Mutations in a minibinder against MYB transcription factor 28

The binder covers a mostly helical surface of MYB transcription factor 28 from rosids, where a hydrophobic patch of isoleucine, methionine and leucine lies among polar and charged side chains. All structures and binding outcomes described here come from computation, not measurement.

The target sequence, which may be one domain of the protein, is: MSRKPCCVGEGLKKGAWTTEEDKKLISYIHEHGEGGWRDIPQKAGLKRCGKSCRLRWTNYLKPEIKRGEFSSEEEQIIIMLHASRGNKWSVIARHLPRRTDNEIKNYWNTHLKKRLIEQGTDPVTHKPLASNTNPSYCT

The starting design, a 93-residue minibinder, is: EEEEEERRRRRRELWQRMIRFLQKYRDGSDEEKRYVFAIAMKILKGLIKKLKESSRSPIIRRWREMEKERDIDEKFDILTILAAIILQAIEEQ

Predicted complex (target, then binder):
Amino acid sequence: MSRKPCCVGEGLKKGAWTTEEDKKLISYIHEHGEGGWRDIPQKAGLKRCGKSCRLRWTNYLKPEIKRGEFSSEEEQIIIMLHASRGNKWSVIARHLPRRTDNEIKNYWNTHLKKRLIEQGTDPVTHKPLASNTNPSYCT
Amino acid sequence: EEEEEERRRRRRELWQRMIRFLQKYRDGSDEEKRYVFAIAMKILKGLIKKLKESSRSPIIRRWREMEKERDIDEKFDILTILAAIILQAIEEQ
């Protein structure tokens, strides 16, 4: 008599996560933090199991995944491996599990090369640039 | 302030010397690579002693990976990564 005959045990939802489900999970974790994955579905109002919630958060919803920014550690690894191996982007990517060779190459060409030049380092040889301005560049 | 700028300059010079060292031996024979490897390991072990204990755990893990690796080129890549991580950690503390 104290229990309602509602759809409480109707089973867990299958298939792709919707935007609404993502918002519920994000809002819950922002408010209460990570952890307690077994209880999160009930507390966040989700019809997914705890494992599904954990995998969705870890692989798709964490701020780090959405931003895609290179960390300082990743940058220094790229710079040092490039000094050692040159433009072997697939070799460098083997050591950066979150990154593809194209992502690393693009980041090098758009950010790191310019940074090295600004710091007085030749991005091809990794040697100090000459003290004189390069007179060979004319527009 | 001037002393801190001098320390940064010395760290930058250490970076350049390590890079030159790794590049100088990258085209060498397997025997030459093993020689560079042994010297670089000695240098990096000395630098690890200068690190705060909290910085050492991820370095030790990668060091063990390097020790297990049988391919000399992969060991050299892992050594190169270790050099980058250790030098950055010293610069940041």
């Amino acid at each position: 008599m104290s229990r309602k005959p509602c759809c409480v045990g109707e089973g867990l939802k299958k298939g792709a996560w919707t935007t609404e489900e993502d918002k519920k999970l994000i809002s819950y974790i922002h408010e209460h933090g990570e952890g307690g994955w077994r209880d999160i579905p009930q507390k966040a109002g989700l019809k997914r199991c705890g494992k599904s919630c954990r995998l969705r958060w870890t692989n798709y919803l964490k701020p780090e995944i959405k931003r895609g920014e290179f960390s300082s550690e990743e940058e220094q690894i790229i710079i040092m491996l490039h000094a050692s191996r040159g433009n072997k982007w697939s070799v460098i990517a083997r050591h950066l599990p979150r990154r593809t060779d194209n992502e690393i190459k693009n980041y090098w060409n758009t950010h790191l090369k310019k940074r090295l030049i600004e710091q007085g380092t030749d991005p091809v040889t990794h040697k100090p640039l000459a003290s004189n301005t390069n007179p060979s560049y004319c527009t | 302030e001037e002393e801190e700028e001098e320390r940064r300059r010395r760290r930058r010079e250490l970076w350049q010397r390590m890079i030159r060292f790794l590049q100088k031996y990258r085209d060498g024979s397997d025997e030459e690579k093993r020689y560079v490897f042994a010297i670089a390991m000695k240098i990096l072990k000395g630098l690890i002693k200068k690190l705060k204990e909290s910085s050492r755990s991820p370095i030790i893990r990668r060091w063990r990976e390097m020790e297990k690796e049988r391919d000399i080129d992969e060991k050299f890549d892992i050594l190169t990564i270790l050099a980058a991580i250790i030098l950055q950690a010293i610069e940041e503390q």

In helix 1 of the starting binder, Trp15, Ile19, Leu22, Gln23 and Arg26 meet the target. In helix 4, Thr80, Ile81 and Ala84 cover the patch formed by target Ile77, Met80 and Leu81, while binder Glu74 and Asp77 pair with target Arg94 and Arg85, respectively. Each variant is built on and compared with the best design so far, called the reference.

With Q23E, R26M and Q88Y, predicted binding falls far below that of the starting design. In the reference, binder Gln23 hydrogen-bonds to the target backbone at Ala83 and Thr125, Arg26 rests on target Ser84, and Gln88 lies against target Ser72 and Gln76. Glutamate cannot donate hydrogen bonds as glutamine does, which may matter, but the variant has no reliable pose and the mutations cannot be judged separately.

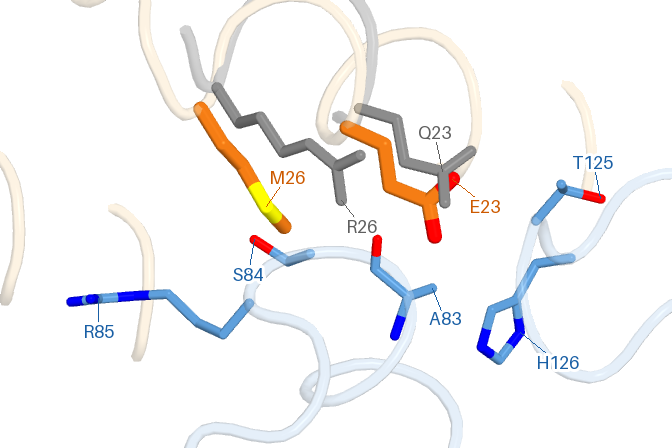
Q23E and R26M are laid onto the reference pose near target Ala83, Ser84 and Thr125, with old side chains gray, new ones orange and target residues blue. In every panel, a dashed line is a polar contact in that particular model; the text follows the consensus of the predictions, so the two can differ.

If the binder acquires E74K and T80F, the complex is expected to be much less stable. Lysine puts a positive charge where binder Glu74 pairs with target Arg94, and phenylalanine adds a large ring where Thr80 fits against target Met80 and Leu81. Repulsion and crowding are both plausible, although no dependable structure shows either.

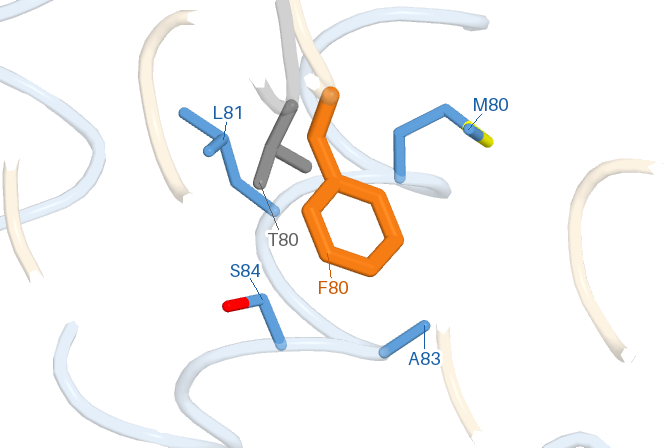
T80F is shown with target Met80, Leu81, Ala83 and Ser84.

The R26A variant is predicted to bind far more weakly than the reference. Alanine removes most of the helix 1 side chain that lies on target Ser84, and the binder can no longer be placed with confidence. That modest contact does not readily explain so large a loss.

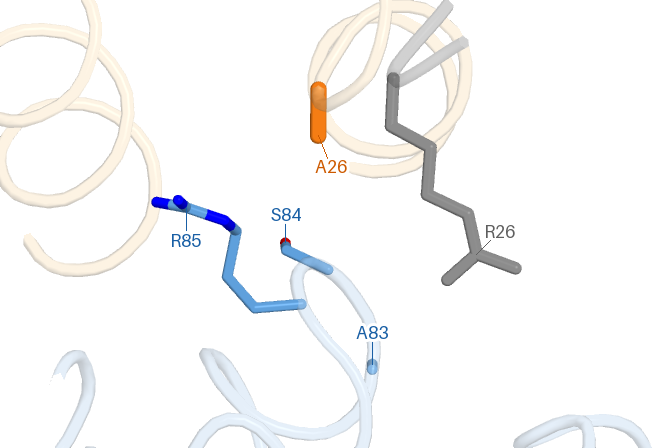
R26A is shown with target Ala83, Ser84 and Arg85.

After R26N and I72L, modelled binding moves upward, and this variant becomes the reference. Binder Asn26 only grazes target Ser84, and position 72 in helix 4 makes no lasting target contact with either side chain. Further along that helix, Gln88 gains a hydrogen bond to target Ser72 and loses its packing on target Gln76. These shifts give no clear reason for the gain.

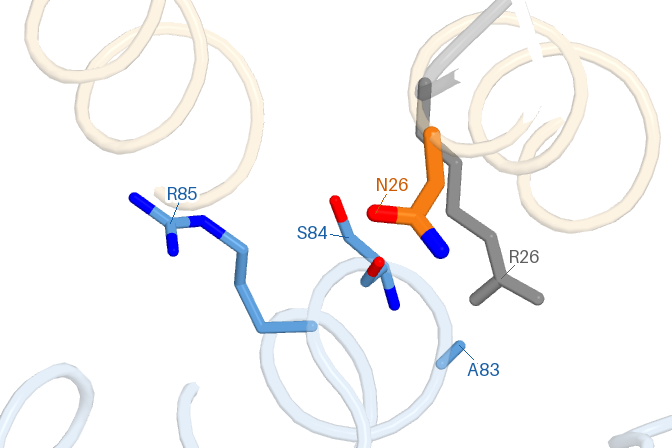
R26N is shown beside target Ala83, Ser84 and Arg85.

With the reversion N26R, the computed complex is less stable. The restored arginine lies against target Ser84 and Arg85, while binder Gln16 loses its contact with target Pro128. Because Leu72 stays in place, the comparison favors asparagine at position 26 in this background, even though arginine touches more of the target.

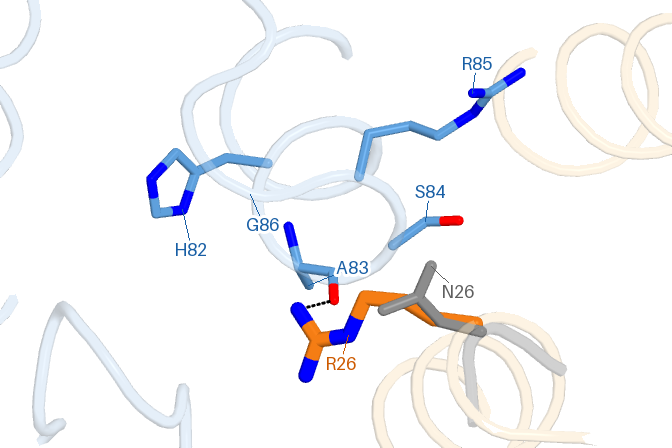
N26R is shown with the target stretch from His82 to Gly86.

W15E gives a binder predicted to bind more weakly than the reference. The helix 1 tryptophan packs against target Gln76 and Met80, whereas glutamate hydrogen-bonds to Gln76. The binder also loses the contact of Gln16 with target Pro128 and the hydrogen bond of Gln88 to target Ser72. In this setting, the new polar contact apparently does not offset the losses.

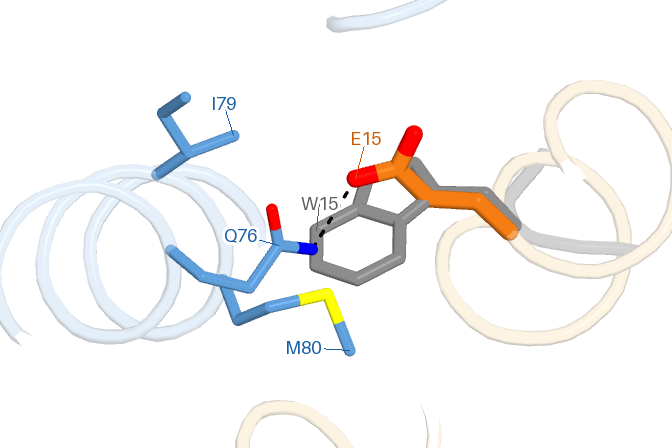
W15E is shown with target Gln76, Ile79 and Met80.

Following W15L and Q16R, predicted binding drops sharply. Leucine offers less surface than the tryptophan that covers target Gln76 and Met80, and arginine brings length and charge where binder Gln16 meets target Pro128. No trustworthy pose emerges, so the share of each mutation is unknown.

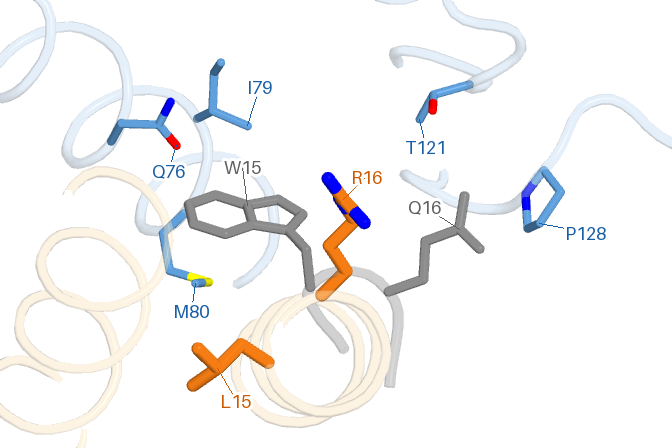
W15L and Q16R are laid onto the reference pose near target Gln76, Met80 and Pro128.

Should the binder take on L22R, I81L and A84L, the complex is expected to be far less stable. In the reference, binder Leu22 and Ala84 both touch target Met80, and Ile81 sits against target Ile77, Leu81 and His95. A charge or extra bulk may be hard to accommodate on this largely nonpolar surface, but the variant's placement is too uncertain to confirm it.

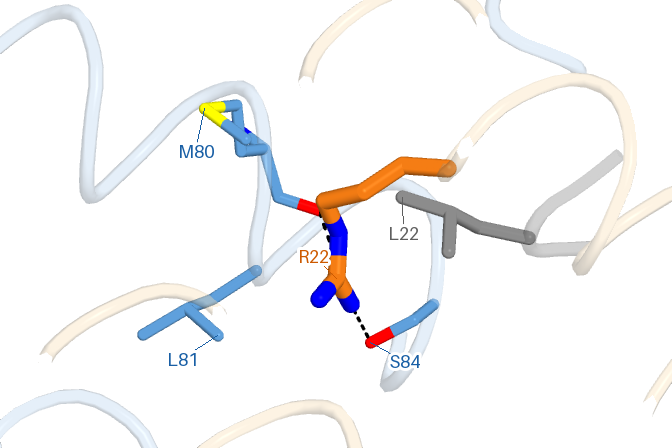
L22R is shown with target Met80, Leu81 and Ser84.

The variant carrying R12M and R20W binds more weakly than the reference in the prediction. Binder Arg12 brushes target Gln119 and methionine makes no stable contact, while position 20, also in helix 1, has none before or after. Elsewhere, binder Leu22 shifts from target Met80 to Ala83 and Ser84, Trp15 leaves target Gln76, and Ile19 leaves target Ala83. This altered seating of helix 1 may outweigh a new hydrogen bond from binder Gln88 to target Gln76.

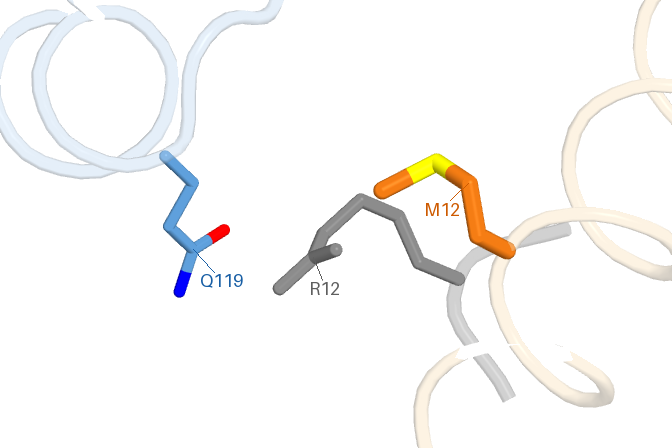
R12M is shown with target Gln119.

With I81V, computed binding rises, and the mutation is carried into the reference. Valine in helix 4 meets the same target residues as isoleucine: Ile77, Leu81 and His95. It keeps the branched, hydrophobic shape with one carbon fewer, so an easier fit is a reasonable inference, though the contacts alone do not show it.

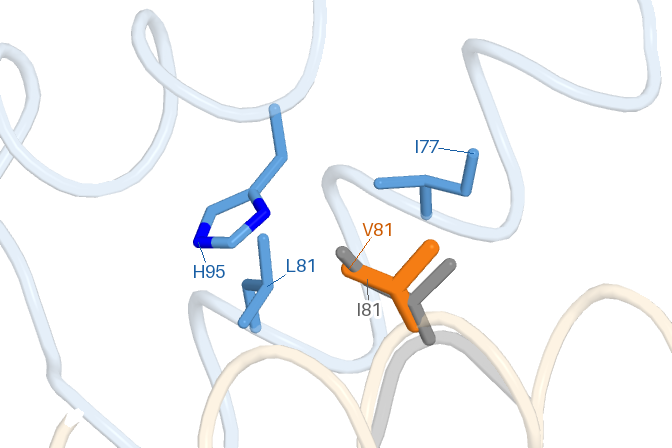
I81V is shown with target Ile77, Leu81 and His95.

Once the binder carries Q23W, E74L and D77E, the modelled complex is less stable. Binder Trp23 leans on target Lys127 in place of glutamine's hydrogen bonds to the target backbone, and Leu74 cannot keep the salt bridge to target Arg94. The longer Glu77 pairs with both target Arg85 and Arg94 and hydrogen-bonds to target His95. These gains seem insufficient to replace the polar contacts given up.

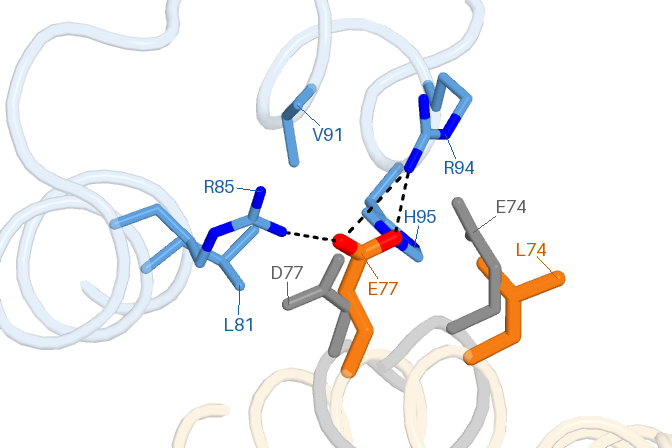
D77E and E74L are shown with target Leu81, Arg85, Arg94 and His95.

The Q23R variant is expected to bind more weakly than the reference. Arginine keeps the hydrogen bond to the backbone of target Ala83 but merely packs against target Thr125, where glutamine makes a hydrogen bond. This suggests that the shorter, neutral amide is better suited to bonding with that target loop.

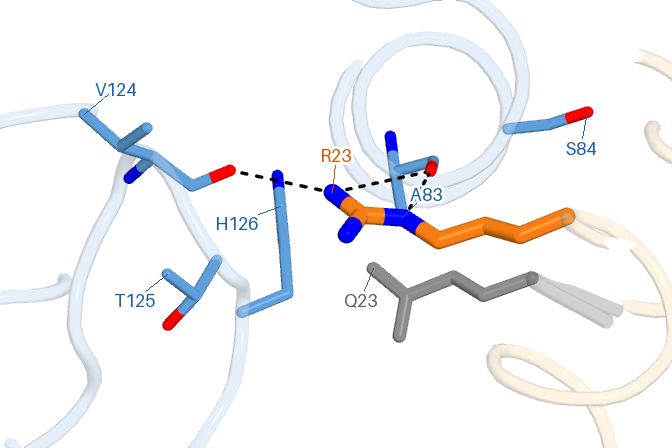
Q23R is shown with target Ala83, Ser84, Thr125 and His126.

When N26R is made in the reference that now contains Val81, predicted binding stays about level. Here binder Asn26 hydrogen-bonds to the backbone of target Ser84, whereas arginine skims the target from His82 to Gly86. The earlier preference for asparagine therefore appears to depend on the rest of the binder.

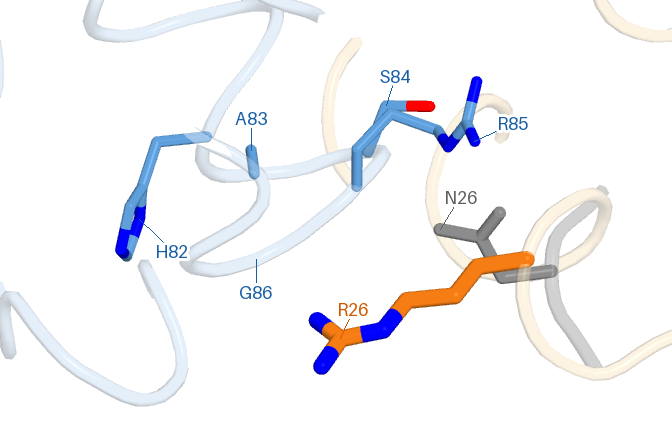
N26R is shown alongside target His82, Ala83, Ser84, Arg85 and Gly86.

If the binder acquires E74H, I78V and A83Y, the complex is predicted to be less stable. Binder positions 78 and 83 in helix 4 make only glancing contact with target His95 and Met80, respectively, both before and after. The clearest change is that the mostly neutral His74 gives up the salt bridge to target Arg94, a likely contributor that this variant does not isolate.

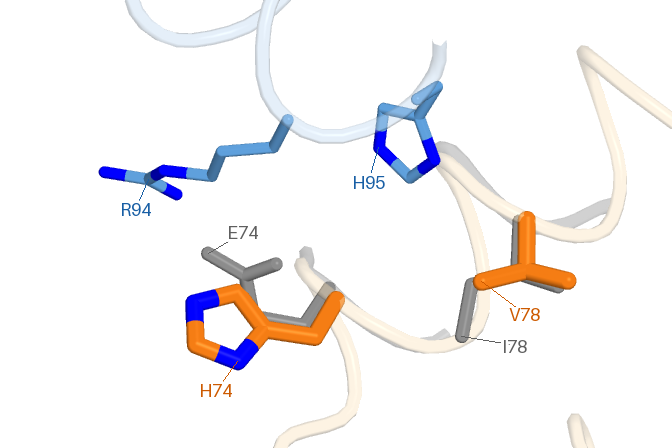
E74H and I78V are shown with target Arg94 and His95.

F76T yields a binder computed to bind far more weakly than the reference. Binder Phe76 hardly reaches target Ser84, so its interface contacts do not explain why the variant lacks a credible pose. The ring may instead support the binder's own fold, a role that a small, polar threonine would fill poorly.

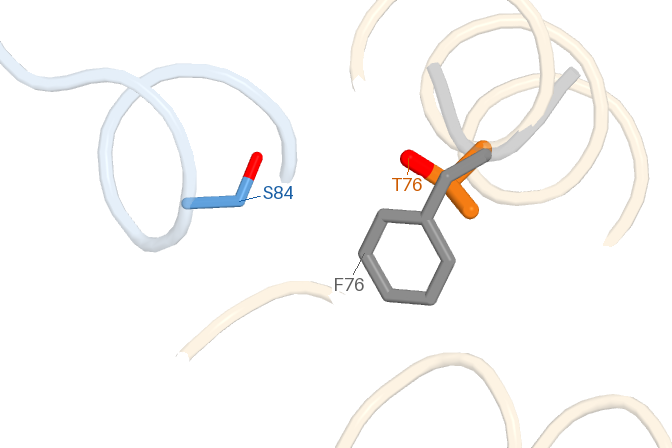
F76T is shown with target Ser84.

After T80P, V81I and Q88K, modelled binding falls steeply. In the reference, binder Thr80 and Val81 cover the hydrophobic patch, and Gln88 lies along target Ser72, Glu73 and Gln76. Proline lacks a backbone amide hydrogen and could distort helix 4, while V81I undoes an earlier gain. Without a reliable pose, neither these effects nor that of the lysine can be singled out.

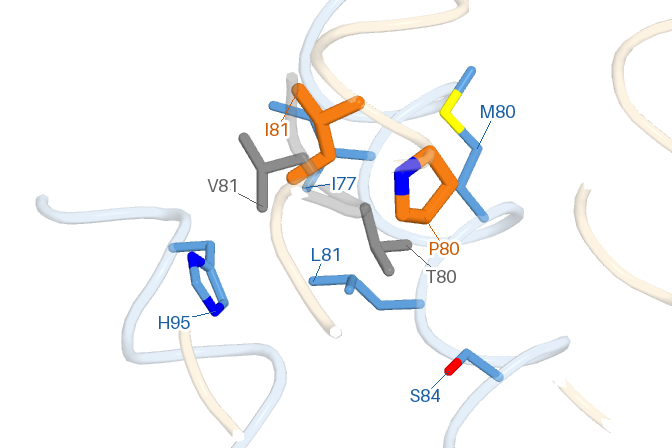
T80P and V81I are shown with target Ile77, Met80, Leu81 and His95.

With D30R, the complex is expected to be about as stable as before, and the reference is kept. Binder position 30 lies in helix 2 and has no persistent target contact as either residue, which probably explains why reversing its charge matters so little.

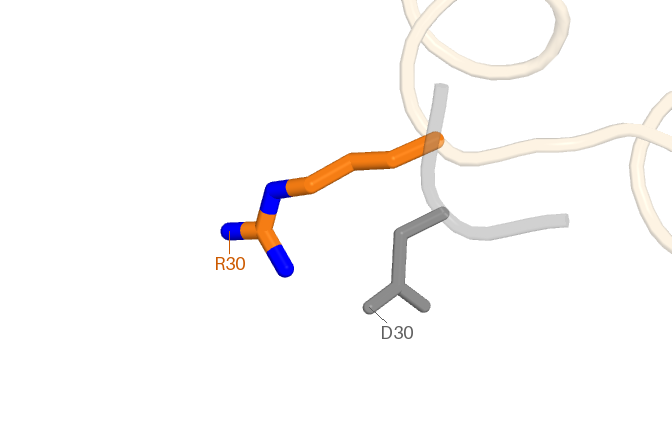
D30R is shown with no target residue close enough to be drawn.

The variant combining W15E, N26R and Q88V is predicted to bind more strongly and becomes the reference. Binder Glu15 again trades tryptophan's packing for a hydrogen bond to target Gln76, and Arg26 rests on target Ser84 instead of bonding to its backbone. The compact Val88 keeps contact with target Ser72 and Gln76 but not Glu73. Binder Asp77 gains packing on target Leu81, and Gln23 loses its hydrogen bond to target Ala83. Since W15E alone is unfavorable in an earlier background and N26R alone is unfavorable or neutral, the gain may come from Val88 or from the combination, and no variant separates the two.

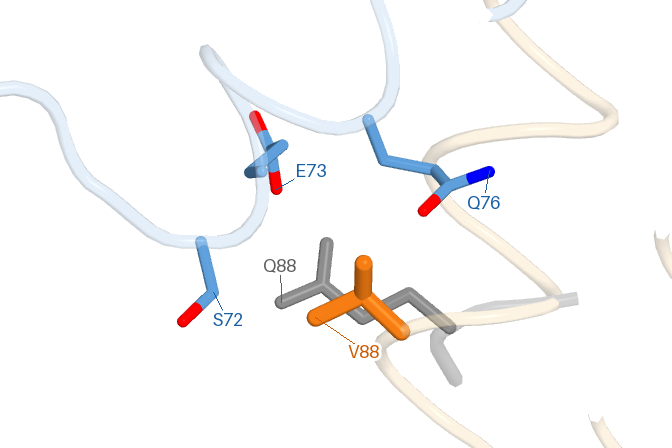
Q88V is shown with target Ser72, Glu73 and Gln76.

This variant is the best design overall, with a confidently modelled interface and far better predicted binding than the start. It carries W15E, I72L, I81V and Q88V, with position 26 back at arginine.

Its sequence is: EEEEEERRRRRRELEQRMIRFLQKYRDGSDEEKRYVFAIAMKILKGLIKKLKESSRSPIIRRWREMEKERDLDEKFDILTVLAAIILVAIEEQ

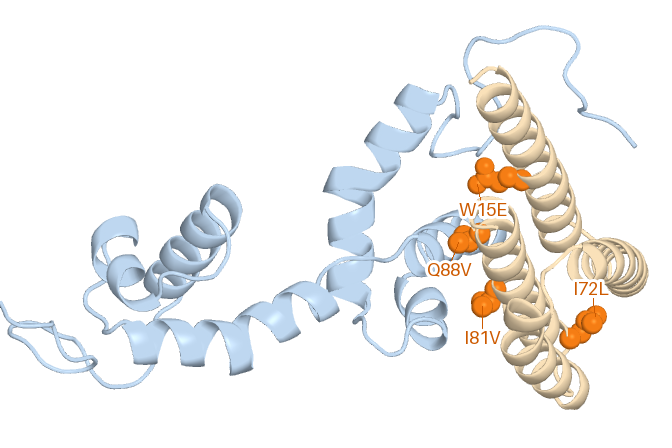
The whole final complex is shown with the target pale blue, the binder pale orange and side chains that differ from the start as orange spheres.

Against this target, the predictions favor compact side chains on helix 4. Binder Thr80, Val81 and Ala84 cover target Ile77, Met80 and Leu81, with valine preferred to isoleucine at binder position 81, and Val88 extends the contact to target Ser72 and Gln76. The binder's nonpolar Met18, Ile19, Leu22 and Leu87 complete the cover of target Met80 and Ala83. Around this core, the favored designs keep acids at binder positions 74 and 77 for target Arg94 and Arg85, and a glutamine at 23 for the backbone of target Thr125. Binder position 26 accepts asparagine or arginine, and position 15 tryptophan or glutamate, depending on context. The predictions disfavor alanine at 26, arginine at 23 and threonine in place of Phe76. On the weaker evidence of combined mutations, they also disfavor removing the acid at 74 or placing charge, bulk or proline over the hydrophobic patch.